# Designing an antibody Fv against a Pyrinomonadaceae ABM domain-containing protein

Target: MTNNKNIVLIARLKVKKDSVERAKQAALAIVEDSRAEKGCLNYDFHQAIDDESVFIWHETWENEAAIEAHGKSKHFDAFSRQIKDLIDEPLQITLTKMVSEKARINRV

Starting Fv, with heavy (HC) and light (LC) chains each numbered sequentially: VH: QVQLQESGPGLVKPSETLSLTCAVSGYSIKDGHFVGWIRQPPGKGLEWIGSIFLFVITFYNPSLKSRVTISVDTSKNQFSLKLSSVTAADTAVYYCAGFDRNSFSIDNWGQGTLVTVSS VL: QSVLTQPPSVSAAPGQKVTISCSGSSSNSGPYYFSWYQQLPGTAPKRLIYDNNKPDSGIPDRFSGSKSGTSATLGITGLQTGDEADYYCGTSTFIRGQVFGGGTKLEIK

Predicted complex (target, then binder):
Amino acid sequence: MTNNKNIVLIARLKVKKDSVERAKQAALAIVEDSRAEKGCLNYDFHQAIDDESVFIWHETWENEAAIEAHGKSKHFDAFSRQIKDLIDEPLQITLTKMVSEKARINRV
Amino acid sequence: QVQLQESGPGLVKPSETLSLTCAVSGYSIKDGHFVGWIRQPPGKGLEWIGSIFLFVITFYNPSLKSRVTISVDTSKNQFSLKLSSVTAADTAVYYCAGFDRNSFSIDNWGQGTLVTVSS
Amino acid sequence: QSVLTQPPSVSAAPGQKVTISCSGSSSNSGPYYFSWYQQLPGTAPKRLIYDNNKPDSGIPDRFSGSKSGTSATLGITGLQTGDEADYYCGTSTFIRGQVFGGGTKLEIK
């Protein structure tokens, strides 16, 4: 059985330089609730090494309906309200499908 | 009562940037509304241009994505459209739109403004 | 490129019933939620139906919507001359936005 209908969502957010820590904490606060959503297969939150004001999400969802439910969730709504005055550029979302084979957890 | 009103130049030269503003009344965009732009070439059907959700996330029609920017000015309770490198094919009535956050359908339409791309 | 197919026109006499079809050509995995919009001559569109079958506020009961699989139908009974308009179906998704049918012109003859 393949996972070819899973969707990998890459999101990028740039915040104001004086808002890095507040934005980071707001995003961290919803990680566990997002991971617990039906249809969430992966939800990882990252900070760019070369620019602390840039954050990246790597998410895997079973389908678009799962992503819609995430966007409607109370924790996403709370997050968006916390960061609306902290952002420098709007959140950029790219939907992808994984075209390589599944990641290998152990060395080959 | 939510009301949306487009404004901007009605004539744009080829290769330039089309720029429109939508004034919002009846609610505050900062409260996490879902808004965007639709266009309709004269005598033709409706085409979605793009949307912005909760002030934070933008979505664009893939066919226009490379040329489109949607932005928000919360201090003026307005949002805007910029469409770069226009041609005669971009001549249309442009509507600003409010989207239902639950159904994602369009529950409010502006009056529309005709933008003509011509020399 | 998503496609919603509507007949270019339909016609009926005052007082009669008409249906307008909307057929999706995509077999994607997401559920379809259909909406219908009325555009009277020279005006902006107005939402009639959302979530397949829910009338918008103030829409008379003679307008109805239904869904079957990837297809939707707008029904209009008790046709009035003021119903002469273009009718658009649409599907709405959170991320991919709005897809519209090509529109159907309703003529009252």

Every structure and binding outcome here comes from computation rather than experiment.

## 1. HC I57T/F104L and LC R96T

Problem: HC I57 touches target F76, L91 and I93, HC F104 meets target E68 and K72, and LC R96 salt-bridges target E64. What is the net effect of these substitutions?

Solution: A large predicted loss in binding, so the parent stays. The mutant has no reliable pose. Losing hydrophobic packing and a salt bridge together is a plausible cause.

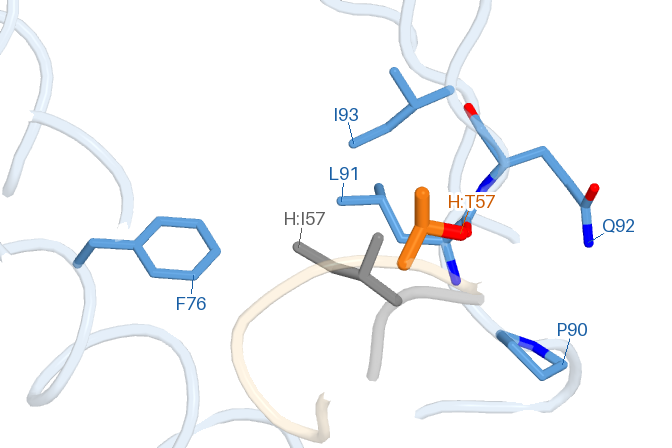
HC I57T overlaid on the parent's pose near target F76, L91 and I93, with the old side chain gray, the new orange and target residues blue. Dashes in these pictures mark polar contacts in a single prediction; the text goes by what most predictions agree on, which may be fewer bonds.

## 2. LC T93S

Problem: LC T93, in CDR-L3, grazes target E64 and E68. How does binding respond to serine?

Solution: Predicted binding improves, and this mutant becomes the parent. Serine stays equally peripheral, but LC I95 gains contact with target E64. Removing a methyl group may let the loop settle closer.

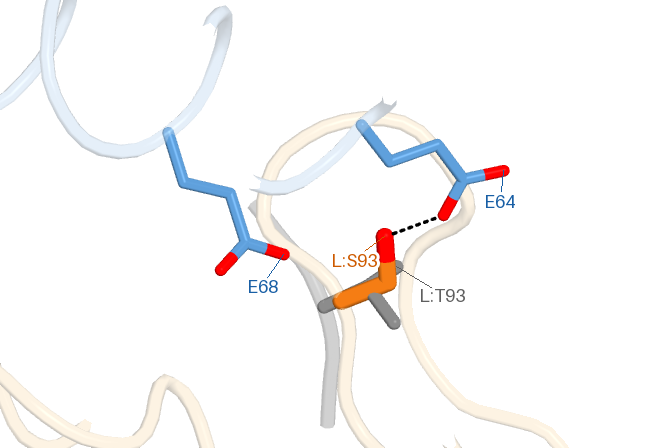
LC T93S beside target E64 and E68.

## 3. HC F104Y and LC I95L

Problem: HC F104 rests against target E68 and K72, and LC I95 against target E64, I67 and L95. Should we prioritize this mutant?

Solution: No, predicted binding falls, and we keep the parent. Tyrosine retains both contacts, while leucine loses target E64. Either that loss or the added hydroxyl could be responsible.

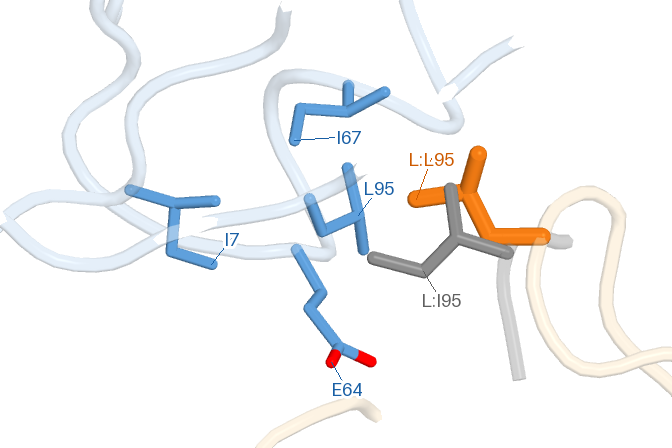
LC I95L beside target E64, I67 and L95.

## 4. HC F104L

Problem: HC F104, in CDR-H3, lies against target E68 and K72. Is trading its ring for leucine bad news?

Solution: No, the prediction is about neutral, and the parent stays. Leucine reaches the same residues, suggesting that aromaticity is dispensable here.

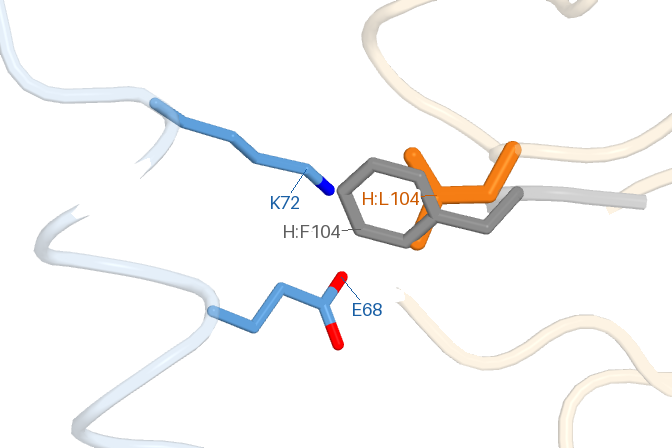
HC F104L beside target E68 and K72.

## 5. HC K30S/V56I

Problem: HC K30, in CDR-H1, skims target R81, while HC V56, in CDR-H2, touches target I83 and I87. What is the net effect of changing both?

Solution: A net gain in predicted binding, and both carry forward. Isoleucine adds target F79 and S80, plus a backbone hydrogen bond with target L91, although LC I95 loses target E64. The extra carbon probably fills hydrophobic space, and serine may help by removing positive charge near target R81.

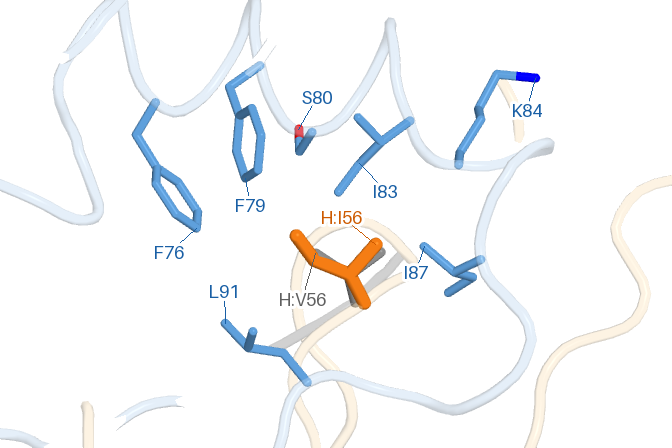
HC V56I among target F79, S80, I83, I87 and L91.

## 6. HC F53V/I56L

Problem: HC F53 contacts target G71 and F76, and HC I56 nestles among target F79, S80, I83 and I87. How would you characterise this mutant's binding?

Solution: Impaired, in the prediction, so the parent stands. Valine makes no lasting contact, and leucine trades packing against target F79 for L91. New LC contacts with target A65 and E68 apparently cannot offset the missing ring or altered branching.

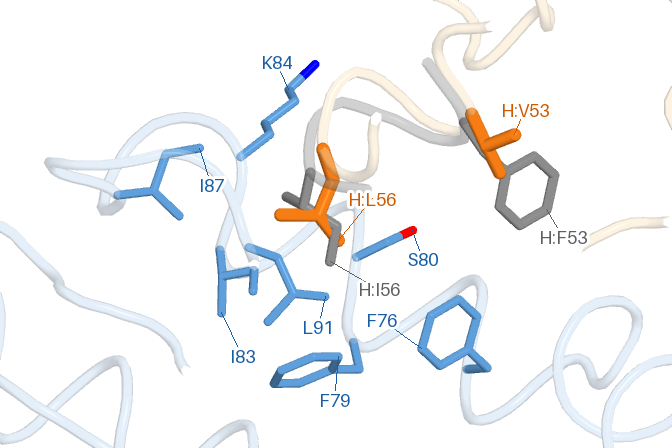
HC F53V/I56L with target F76, F79, I83 and L91.

## 7. HC L54N

Problem: HC L54 leans on target F76 and S80. Does asparagine deserve priority?

Solution: Not particularly: predicted binding is about unchanged, and the parent stays. Asparagine only brushes target D77 and S80. New hydrogen bonds elsewhere, to target R81, L91 and I93, may balance the lost packing.

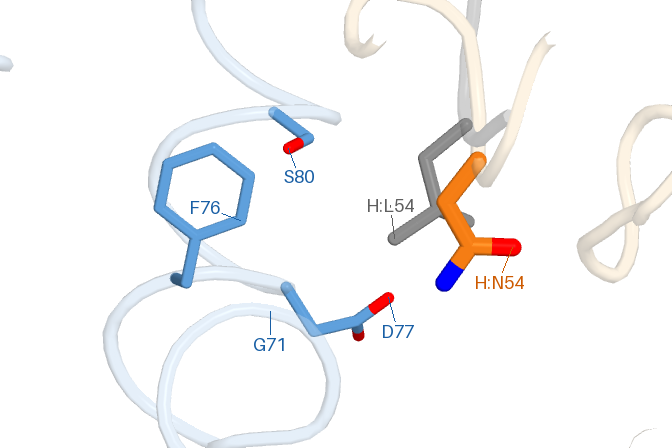
HC L54N near target F76, D77 and S80.

## 8. HC F104D and LC N28R/I95L

Problem: HC F104 touches target E68 and K72, LC I95 touches target I67 and L95, and LC N28 has no stable contact. Honestly, is changing all three bad news?

Solution: No, good news: predicted binding rises, giving a new parent. Aspartate salt-bridges target K72 despite nearby E68, leucine meets target E64 and I67, and arginine makes no stable contact. The salt bridge is an attractive explanation, but these substitutions are not separated.

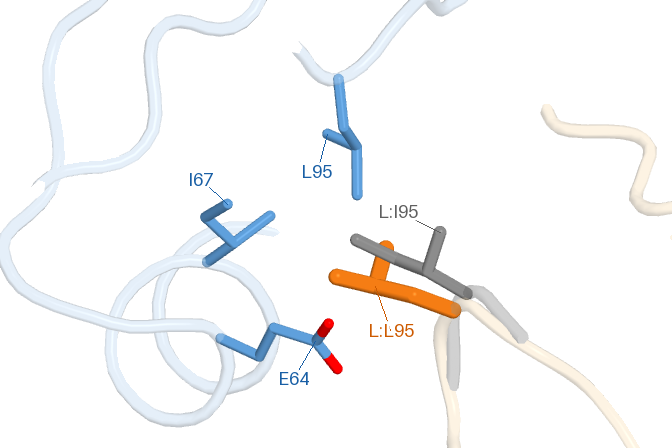
LC I95L with target E64, I67 and L95.

## 9. HC I57L

Problem: HC I57 now sits against target F76. What is the net effect of moving its branch point?

Solution: A predicted gain, so leucine joins the parent. It touches the same residue, and HC F53 loses target G71. The contacts do not explain the improvement.

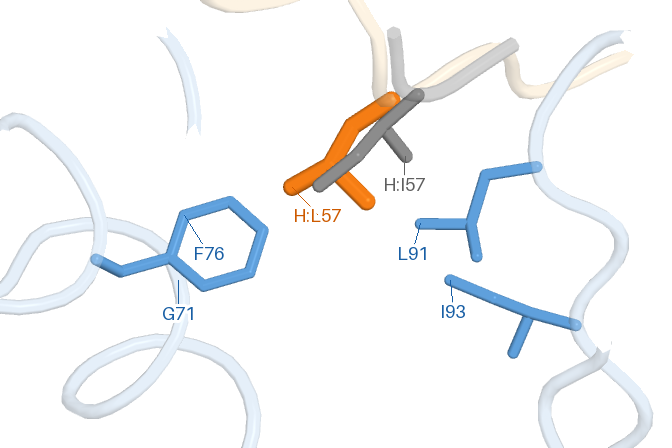
HC I57L near target F76, L91 and I93.

## 10. HC L54E/L57R

Problem: HC L54 contacts target D77 and S80, and HC L57 contacts target F76. How does binding fare with both positions charged?

Solution: Predicted binding is severely impaired, and the parent stays. Glutamate sits near the negative target D77, while arginine leaves target F76 for I93. Repulsion and charge on a hydrophobic patch may both contribute.

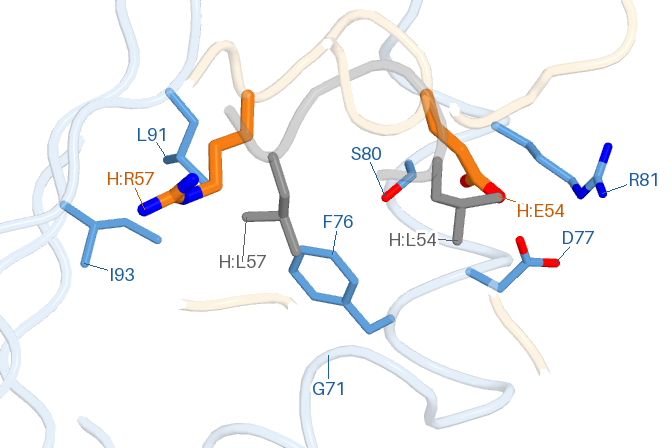
HC L54E/L57R near target F76, D77, S80 and I93.

## 11. HC F53E and LC F94R

Problem: Both phenylalanines touch target K72, and LC F94 also touches target E68. Should we prioritize charged replacements?

Solution: No, predicted binding falls sharply, so neither is kept. Glutamate finds no steady partner, and arginine retains only target K72. The rings probably supply packing that these charges cannot replace.

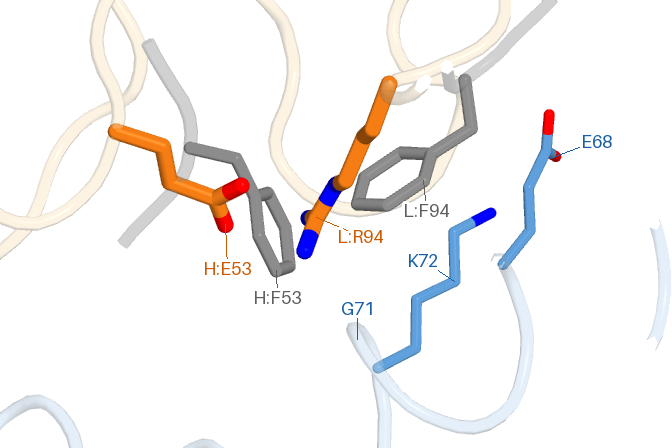
HC F53E and LC F94R near target E68, G71 and K72.

## 12. HC L54N

Problem: In the current parent, HC L54 lies against target D77 and S80. Is asparagine bad news here?

Solution: No, predicted binding rises, and the substitution carries forward. The amide hydrogen-bonds to target D77, which it only brushes in mutant 7. The intervening substitutions may position it better, so a neutral change can be worth revisiting.

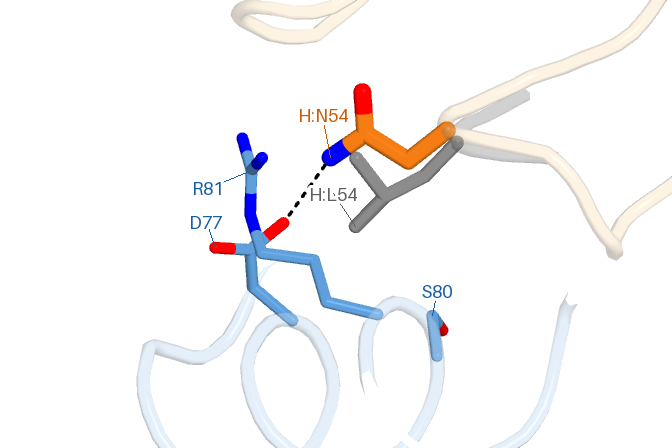
HC L54N beside target D77, S80 and R81.

## 13. HC L57R

Problem: HC L57 rests on target F76. What is the net effect of arginine alone?

Solution: A large predicted loss, so leucine stays. Arginine shifts to target I93, while HC F53 and LC F94 lose their packing. A charge on this hydrophobic patch seems to unsettle the wider interface, despite a new salt bridge between HC R101 and target D77.

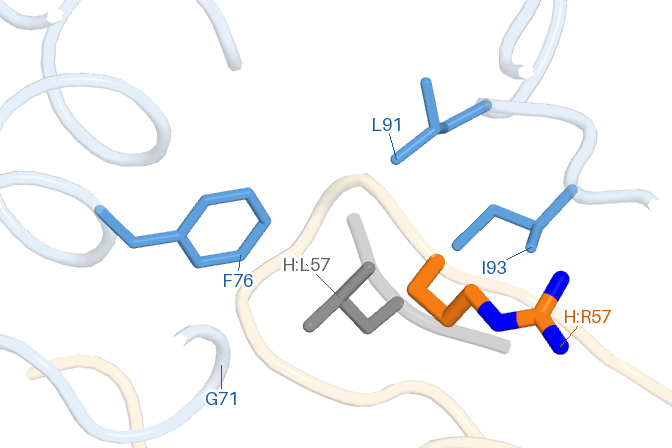
HC L57R near target F76, L91 and I93.

## 14. LC F94L

Problem: LC F94 lies across target E68 and K72. How would you characterise binding with leucine?

Solution: Essentially unchanged in the prediction, and the parent stays. Leucine preserves both contacts and adds a backbone hydrogen bond to target E68. Nonpolar bulk appears sufficient.

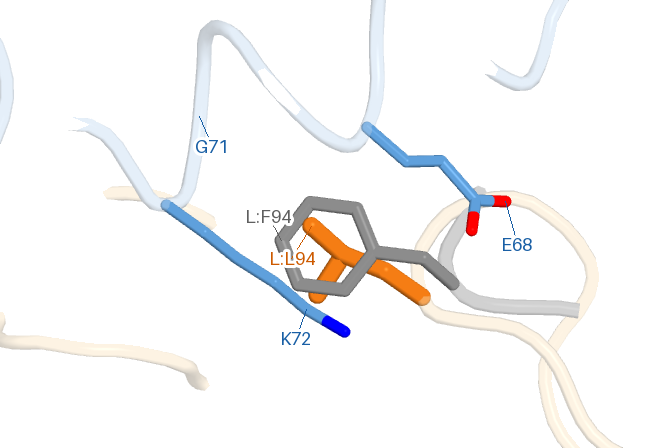
LC F94L beside target E68, G71 and K72.

## 15. LC F94D/R96K

Problem: LC F94 touches target E68 and K72, while LC R96 forms a salt bridge with target E64. Is this mutant one to prioritize?

Solution: No, predicted binding drops steeply, and we keep the parent. No dependable pose emerges. Aspartate may repel target E68, and lysine may lack arginine's reach.

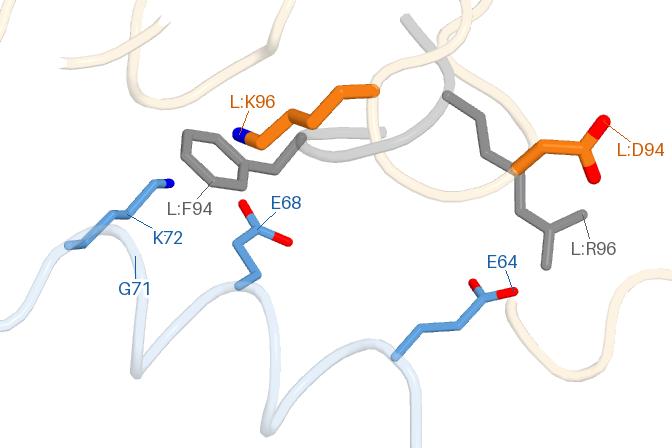
LC F94D/R96K with target E64, E68 and K72.

## 16. HC N54D and LC S29A

Problem: HC N54 hydrogen-bonds to target D77, while LC S29 has no regular target partner. Frankly, is this pair bad news?

Solution: Yes, predicted binding suffers badly, and the parent stands. Aspartate replaces the hydrogen bond with a like-charge encounter, while alanine stays out of contact. Repulsion is the likelier cause, echoing mutant 10, though neither mutant isolates it.

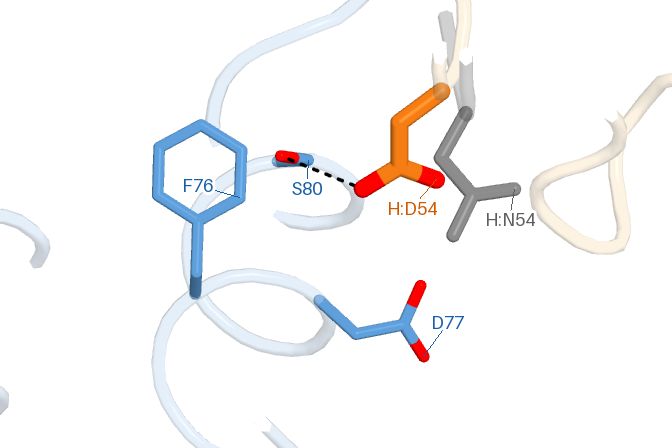
HC N54D beside target F76, D77 and S80.

## 17. HC G32Y

Problem: HC G32, in CDR-H1, scarcely reaches target R81. What is the net effect of tyrosine?

Solution: A net loss in predicted binding, so glycine stays. The ring finds no lasting contact, and LC L95 loses target E64, although CDR-H2 gains contacts. The loop may need glycine's flexibility.

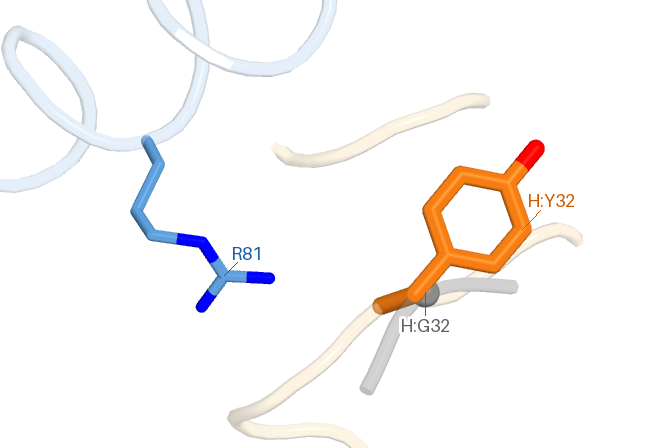
HC G32Y near target R81.

## What this target wants

The best design carries HC K30S/L54N/V56I/I57L/F104D and LC N28R/T93S/I95L, and is predicted to bind far better than the start.

Final sequence: VH: QVQLQESGPGLVKPSETLSLTCAVSGYSISDGHFVGWIRQPPGKGLEWIGSIFNFILTFYNPSLKSRVTISVDTSKNQFSLKLSSVTAADTAVYYCAGFDRNSDSIDNWGQGTLVTVSS VL: QSVLTQPPSVSAAPGQKVTISCSGSSSRSGPYYFSWYQQLPGTAPKRLIYDNNKPDSGIPDRFSGSKSGTSATLGITGLQTGDEADYYCGTSSFLRGQVFGGGTKLEIK

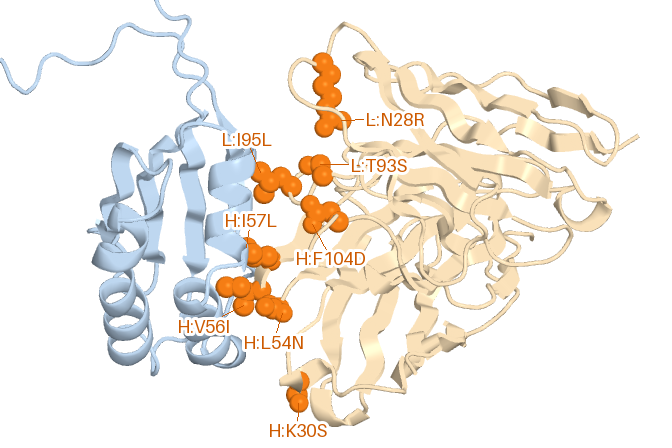
The final complex, with the target pale blue, the binder pale orange and substituted side chains as orange spheres.

The predictions favor a hydrophobic core in CDR-H2: isoleucine at HC 56 against target F76, F79, I83, I87 and L91, and leucine at HC 57 on target F76. Flanking it, HC F53 meets target K72, and HC F55 meets target R81 and K84.

Around that core, they favor matched polar partners: asparagine at HC 54 for target D77, aspartate at HC 104 for target K72, and arginine at LC 96 for target E64. CDR-L3 also supplies nonpolar packing, with phenylalanine or leucine at LC 94 and leucine at LC 95, though the latter and the aspartate succeed here only as part of a group.

They disfavor arginine at HC 57 and tyrosine at HC 32. Judging from combined substitutions, they also disfavor acids at HC 54, charges at LC 94 and loss of the HC F53 ring.